A site made largely of β-strands asks a binder to cover exposed hydrophobic side chains while also satisfying the charged groups and loop backbone around them. That is the problem posed by this target, a DUF3224 domain-containing protein from a Rhodothermales bacterium. All structures and binding outcomes here are computed, and none has been checked by experiment.

Target sequence: MSIRALCPFDITEWNETPYGESEGGPRLARTVVRKLFRGDLDGESSAEVLMCQADADNLSAGAGYVASEQVEGSLHGRRGSFVMQHGALAGPSMEPTTFGQIVPGSGTRELQGISGTVEIERTPDGAHILTLDYSLE

Starting minibinder, 88 residues: MKKRYTNLVFETKDGEKAFFVWLSEEGEVNIEYEDKNGGAPLIARSVKIEEELDLDNEEELIEKAKEILEKYGEEDVELVLLVKFVKE

Co-folded model of the target and the binder:
Amino acid sequence: MSIRALCPFDITEWNETPYGESEGGPRLARTVVRKLFRGDLDGESSAEVLMCQADADNLSAGAGYVASEQVEGSLHGRRGSFVMQHGALAGPSMEPTTFGQIVPGSGTRELQGISGTVEIERTPDGAHILTLDYSLE
Amino acid sequence: MKKRYTNLVFETKDGEKAFFVWLSEEGEVNIEYEDKNGGAPLIARSVKIEEELDLDNEEELIEKAKEILEKYGEEDVELVLLVKFVKE
């Protein structure tokens, strides 16, 4: 039986570092993103993100990212930490795809045994929401 | 410490894509992109501009955000929302 958590968040830090050398090729970047959560999760996170933009001068030409993100705080009153990994791909003529899961075995303290899925959404006004559908075992 | 941001949301004319431009007083710029079919945000670009911004001057913010989107290939966008945030 899974439990749903709705966790609005703010991005509090975004440190993007381009890497690799490619003239005329895609833009690659390593980004550290920090977040502050509220709602069903009271806590913070740090994500290591690898990003690719197919055309550095055209934001919608195609893009993707993968992220590994450690969350620490209180989820539905249970204190601990866990790791979630997620990503997305999109292109001009393609259906976008996403993935997001809590890494099994990554939970600590009261969150030991947590597993489930991760989805990141945006409200029409631009605010960010993390949705977790998780189980504890 | 608290930081003030303004988020400007633009949509393409056909309504299929959205760009979320976050601007801080210190000139930090984060651009997020969303294709309405996927629902998941794609983090598009983070830059720092060499100027401070007056977050109470909405005309200046709109013009700056459009200039930035144009630099990255997006010219036919319409502002649909402007929201002020305070982040801790």

The starting design has no reliable predicted placement on the target. Each round edits the parent sequence, meaning the best binder so far, and is judged against it.

Round 1 puts leucine in place of Ala44 and tryptophan in place of Ser46, and the pair is predicted to be helpful. Both sit on binder strand 4, which now has a defined place on the target. Leu44 lies against target Gln53 and Leu59, with a backbone hydrogen bond to that glutamine, while Trp46 covers target Ile11 and Trp14. The larger side chains probably bury more hydrophobic surface, though this round cannot divide the credit. Both edits are carried forward.

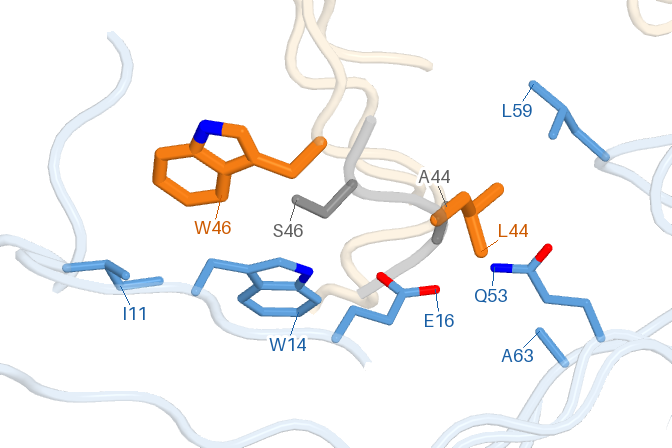
Leucine in place of Ala44 and tryptophan in place of Ser46, with old side chains gray, new ones orange, and target residues including Ile11, Trp14, Gln53 and Leu59 blue. Only one of the repeated predictions is pictured each time, with dashes for its possible hydrogen bonds; the text follows the consensus of the predictions, so the two can differ.

In round 2, with serine in place of Glu32 and valine in place of Ile43, predicted affinity is lower. Glu32, on strand 3, forms a salt bridge with target Arg122 and a hydrogen bond to target His128, and Ile43 rests on target Trp14. Shorter side chains may fall short of these partners, and the variant cannot be placed reliably.

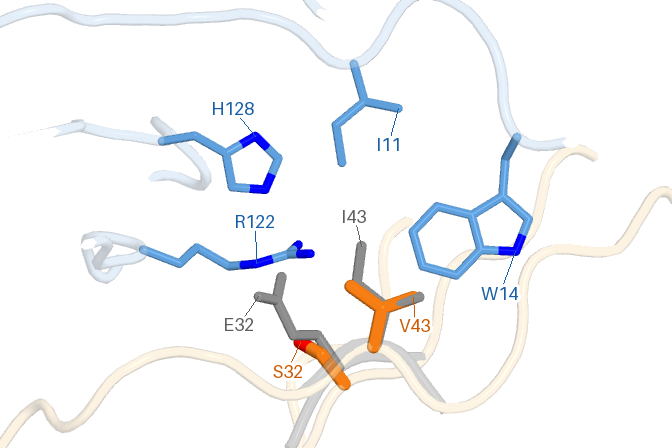
Serine in place of Glu32 and valine in place of Ile43, with target Ile11, Trp14, Arg122 and His128.

Round 3 tries valine in place of Gly38, which is computed to be unfavorable. This loop glycine only grazes target Pro96, so its contacts hardly explain why the binding mode becomes uncertain. The loop may need glycine's small size or backbone freedom.

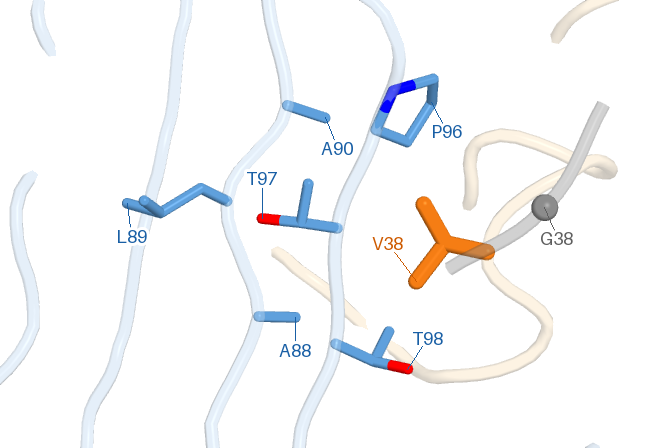
Valine in place of Gly38, with target Ala88, Ala90, Pro96 and Thr98.

Aspartate in place of Asn7 and phenylalanine in place of Glu32, in round 4, are expected to reduce affinity sharply. Asn7, on strand 1, hydrogen-bonds to the backbone of target Pro124. Aspartate lacks the amide donor, and phenylalanine cannot form the salt bridge to target Arg122. Either loss could explain why no convincing complex emerges.

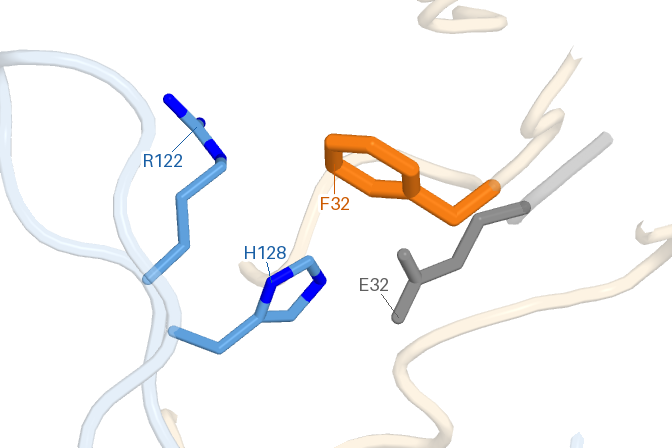
Phenylalanine in place of Glu32, with target Arg122 and His128.

Round 5 brings histidine in place of Tyr72 and arginine in place of Leu81, and the design is less likely to bind, by the model. Tyr72, in the helix, touches target Leu59 and shares a backbone-to-backbone hydrogen bond with it. Leu81, on strand 5, meets target Pro124. More polar replacements may suit these nonpolar partners poorly, and the variant has no dependable placement.

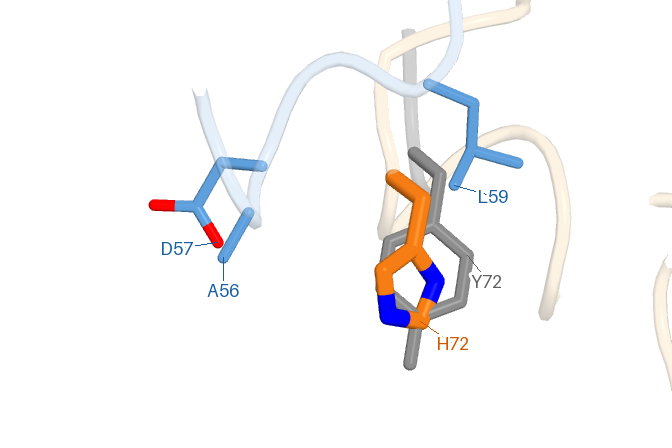
Histidine in place of Tyr72, with target Ala56, Asp57 and Leu59.

In round 6, leucine in place of Pro41 and lysine in place of Leu44 are predicted to be harmful. The loop proline nestles against target Ile120, Glu121 and Arg122. Replacing it may loosen the loop, while lysine would bring a charge near target Leu59. No trustworthy complex is available to test either idea.

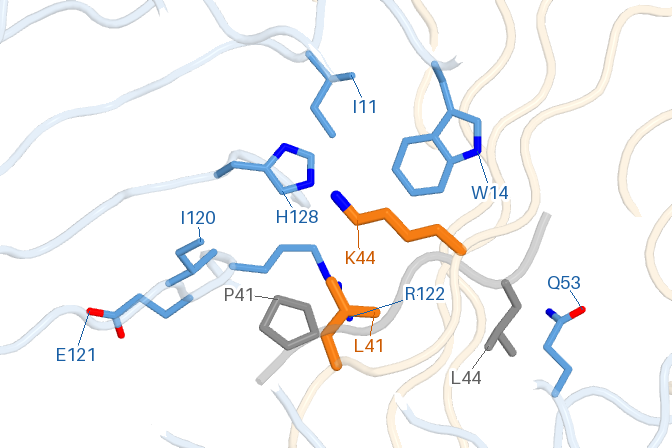
Leucine in place of Pro41 and lysine in place of Leu44, with target Gln53, Ile120, Glu121 and Arg122.

Round 7 puts arginine in place of Lys17, and predicted affinity is higher. Either side chain at this strand 2 position only brushes target Ser60, so the contacts do not explain the gain. Arg17 joins Leu44 and Trp46 in the parent sequence.

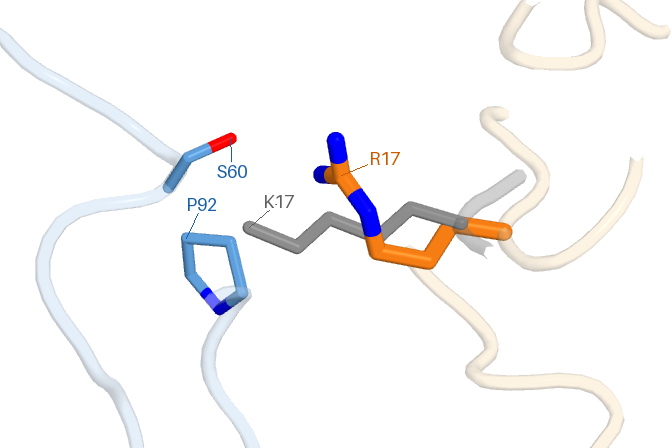
Arginine in place of Lys17, with target Ser60 and Pro92.

For round 8, alanine in place of Ile31 and asparagine in place of Lys87 are computed to be strongly unfavorable. Ile31, on strand 3, presses against target Leu59, whereas Lys87, on strand 5, scarcely reaches target Asp10. Lost hydrophobic packing is a plausible cause, but the edits come together and the variant cannot be positioned with confidence.

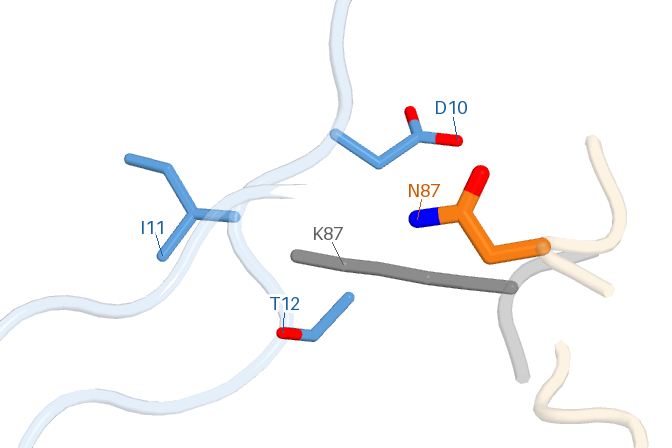
Asparagine in place of Lys87, with the variant laid onto the earlier design's pose beside target Asp10, Ile11 and Thr12.

Round 9 combines tryptophan in place of Phe20 with arginine in place of Trp22, and is expected to enhance affinity greatly. Both lie on strand 2. Trp20 keeps the phenylalanine's contacts with target Arg122 and Gly126 and extends to target Asp125. Arg22 has no steady partner, whereas Trp22 leans on target His128. That histidine now meets binder Pro41, and binder Glu34 gains packing and a salt bridge with target Arg122, although binder Asn7 loses a hydrogen bond to the target's Asp125 backbone. The pair may allow a closer fit around the target arginine, and both edits are kept.

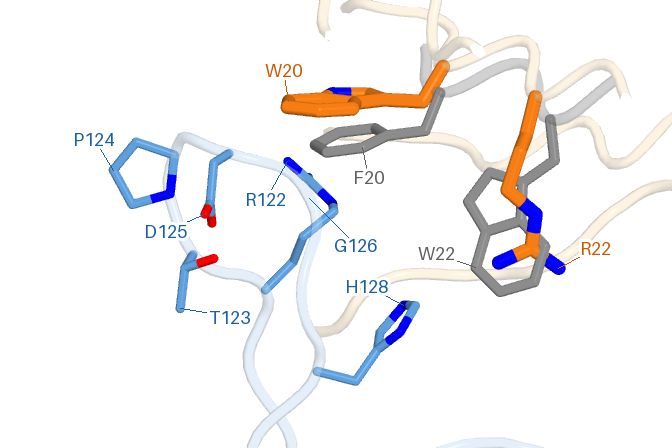
Tryptophan in place of Phe20 and arginine in place of Trp22, with target Arg122, Asp125, Gly126 and His128.

With aspartate in place of Trp20 and isoleucine in place of Gly38, the round 10 design is far less likely to bind, by the model. No clear binding mode survives. Aspartate removes the broad ring and would put negative charge near target Asp125, while isoleucine may strain the loop beside target Pro96.

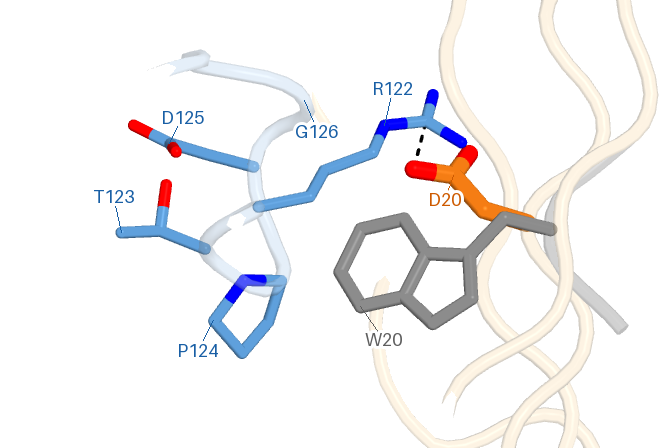
Aspartate in place of Trp20, with target Arg122, Pro124, Asp125 and Gly126.

Round 11 restores serine in place of Trp46, and predicted affinity is much lower. Serine still touches target Trp14 and adds contact and a backbone hydrogen bond with target Glu16, but no longer reaches target Ile11. Elsewhere, binder Ala40 meets target Thr98, and binder Glu34 loses its packing against target Arg122. This isolates one round 1 edit and suggests that the large ring spanning target Ile11 and Trp14 matters.

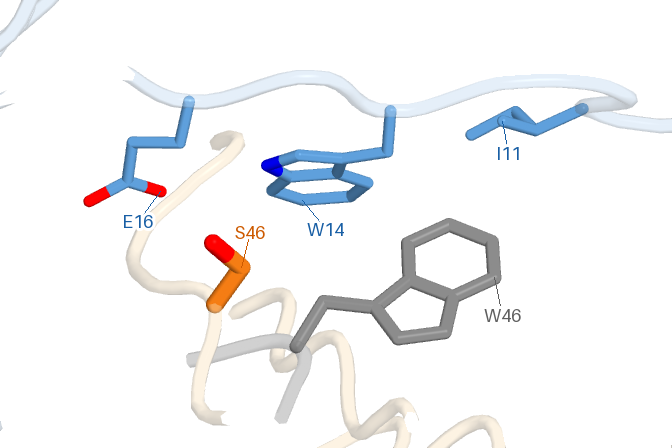
Serine in place of Trp46, with target Ile11, Trp14 and Glu16.

Arginine in place of Tyr33, in round 12, is predicted to be harmless, with no clear gain. This strand 3 position trades contact with target Ala90 for contact with target Ser60 and hydrogen bonds to the target backbone at Leu59, Ala61 and Gly91. Binder Arg17 also settles against that serine, but binder Glu34 and Pro41 lose packing with target Arg122 and His128, respectively. The changes seem to cancel, and Tyr33 stays.

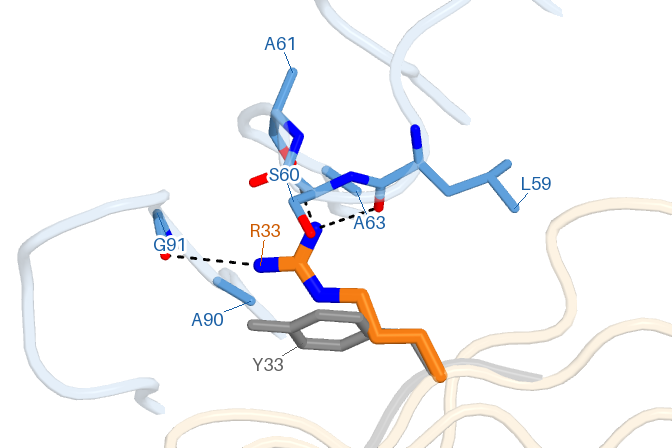
Arginine in place of Tyr33, with target Leu59, Ser60, Ala61, Ala90 and Gly91.

Round 13 tries proline in place of Ile43, which is computed to be highly unfavorable. Proline retains contact with target Trp14 and adds target Tyr65. New contacts appear elsewhere too, but binder Trp20, Glu34 and Pro41 lose packing with target Asp125, Arg122 and His128, respectively. Proline lacks a backbone NH and may distort strand 4, shifting the interface.

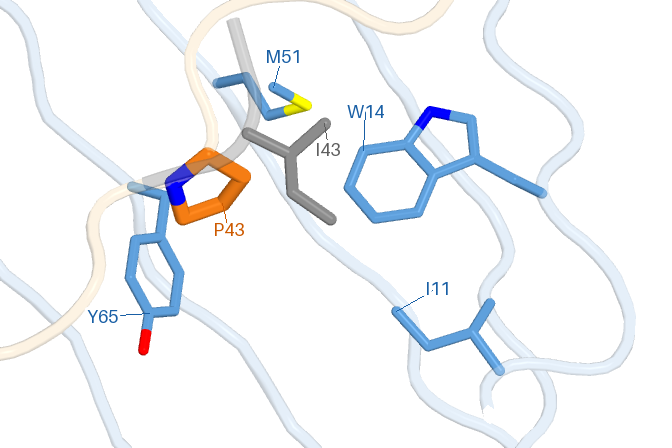
Proline in place of Ile43, with target Ile11, Trp14, Met51 and Tyr65.

In round 14, tyrosine in place of Phe19 and tryptophan in place of Gly38 are expected to reduce affinity substantially. Either ring at position 19, on strand 2, contacts target Leu59, and Trp38 spreads over target Ala88, Ala90 and Pro96. However, binder Arg17 exchanges its hydrogen bond to target Ser60 for simple contact, and binder Glu32 and Leu44 lose packing with target His128 and Gln53, respectively. The added bulk may disturb the existing fit.

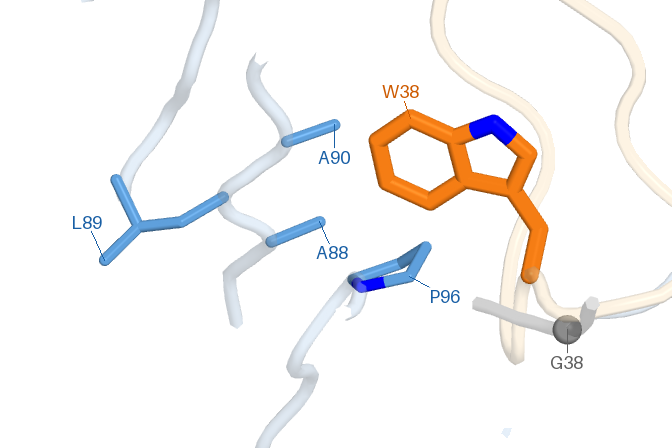
Tryptophan in place of Gly38, with target Ala88, Leu89, Ala90 and Pro96.

Round 15 pairs threonine in place of Leu42 with arginine in place of Glu74, and is predicted to be very harmful. Leu42, on strand 4, covers target Ala63 and Tyr65, while the loop residue Glu74 hydrogen-bonds to the backbone and side chain of target Ser60. Threonine offers less nonpolar surface, and arginine cannot stand in as an acceptor, which may be why the placement becomes unreliable.

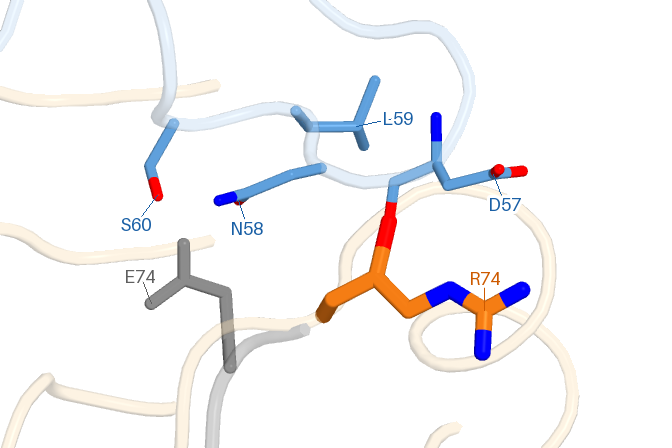
Arginine in place of Glu74, with target Asp57, Asn58, Leu59 and Ser60.

In round 16, with isoleucine in place of both Leu42 and Leu44, predicted affinity is far lower. Ile42 keeps the leucine's partners and adds target Ala88 and Leu89. Ile44 retains its backbone hydrogen bond and its contact with target Leu59, but loses packing against target Gln53. Binder Pro41 also parts from target His128. Since these side chains are isomers, shape is the likely issue at one or both positions.

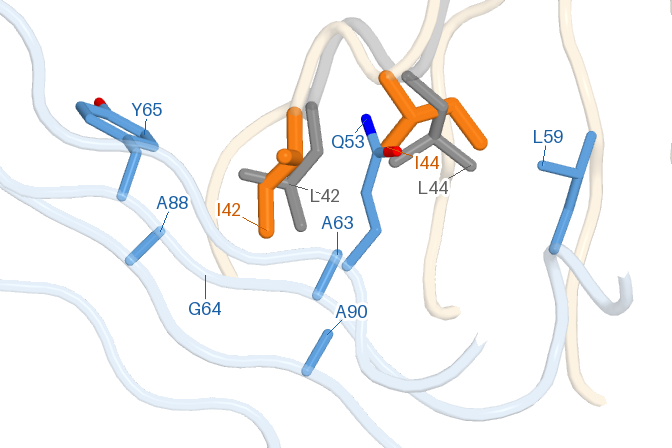
Isoleucine in place of Leu42 and Leu44, with target Gln53, Leu59, Ala63, Tyr65 and Ala88.

Round 17 puts isoleucine in place of Phe19 and threonine in place of Gly38, making the design much less likely to bind, by the model. It has no credible bound arrangement. Losing the ring against target Leu59 may contribute, as may replacing the flexible glycine near target Pro96.

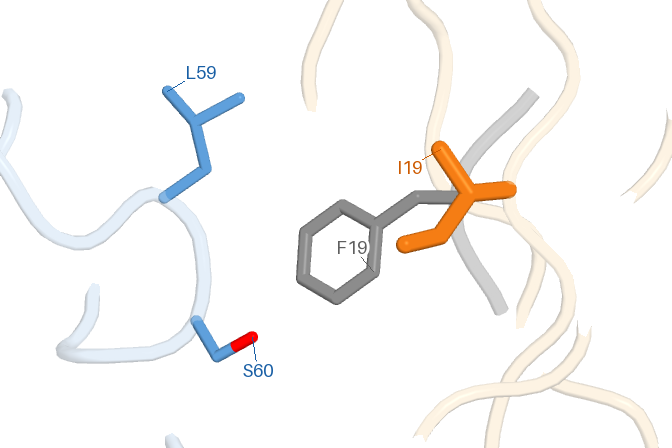
Isoleucine in place of Phe19, with target Leu59 and Ser60.

The best design overall comes from round 9 and carries Arg17, Trp20, Arg22, Leu44 and Trp46. Its predicted binding is far better than the starting design's, though confidence in the modelled interface is only moderate.

Final sequence: MKKRYTNLVFETKDGERAFWVRLSEEGEVNIEYEDKNGGAPLILRWVKIEEELDLDNEEELIEKAKEILEKYGEEDVELVLLVKFVKE

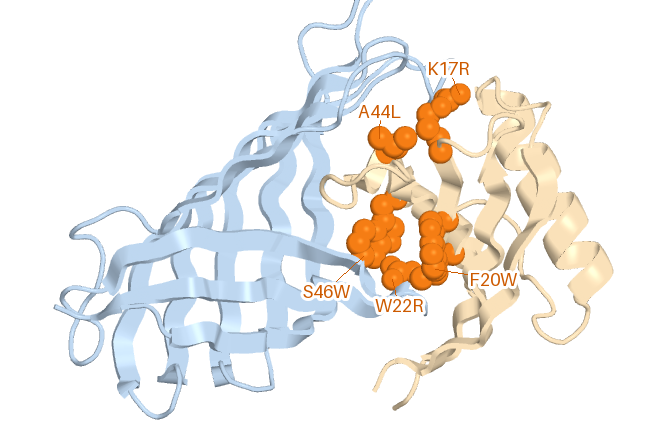
The whole final complex, with the target pale blue, the binder pale orange, and side chains that differ from the start as orange spheres.

The predictions favor a hydrophobic binder strand 4, with Leu42 on target Ala63 and Tyr65, Ile43 on target Trp14, Leu44 on target Gln53 and Leu59, and Trp46 across target Ile11 and Trp14. Binder Phe19, Ile31 and Tyr72 add nonpolar cover for target Leu59, while binder Arg17 and Glu74 hydrogen-bond to target Ser60. Around target Arg122, the favored binder supplies a broad ring at position 20, glutamates at 32 and 34, and proline at 41. Many of these preferences rest on paired edits. Single edits support Arg17, Gly38, Ile43 and Trp46, and show that position 33 accepts tyrosine or arginine.

The predictions argue against replacing Gly38, putting proline at position 43, shrinking or charging the main hydrophobic anchors, and assuming that isoleucine can substitute for leucine. They also tend to disfavor new contacts that come at the cost of packing around target Arg122 and His128.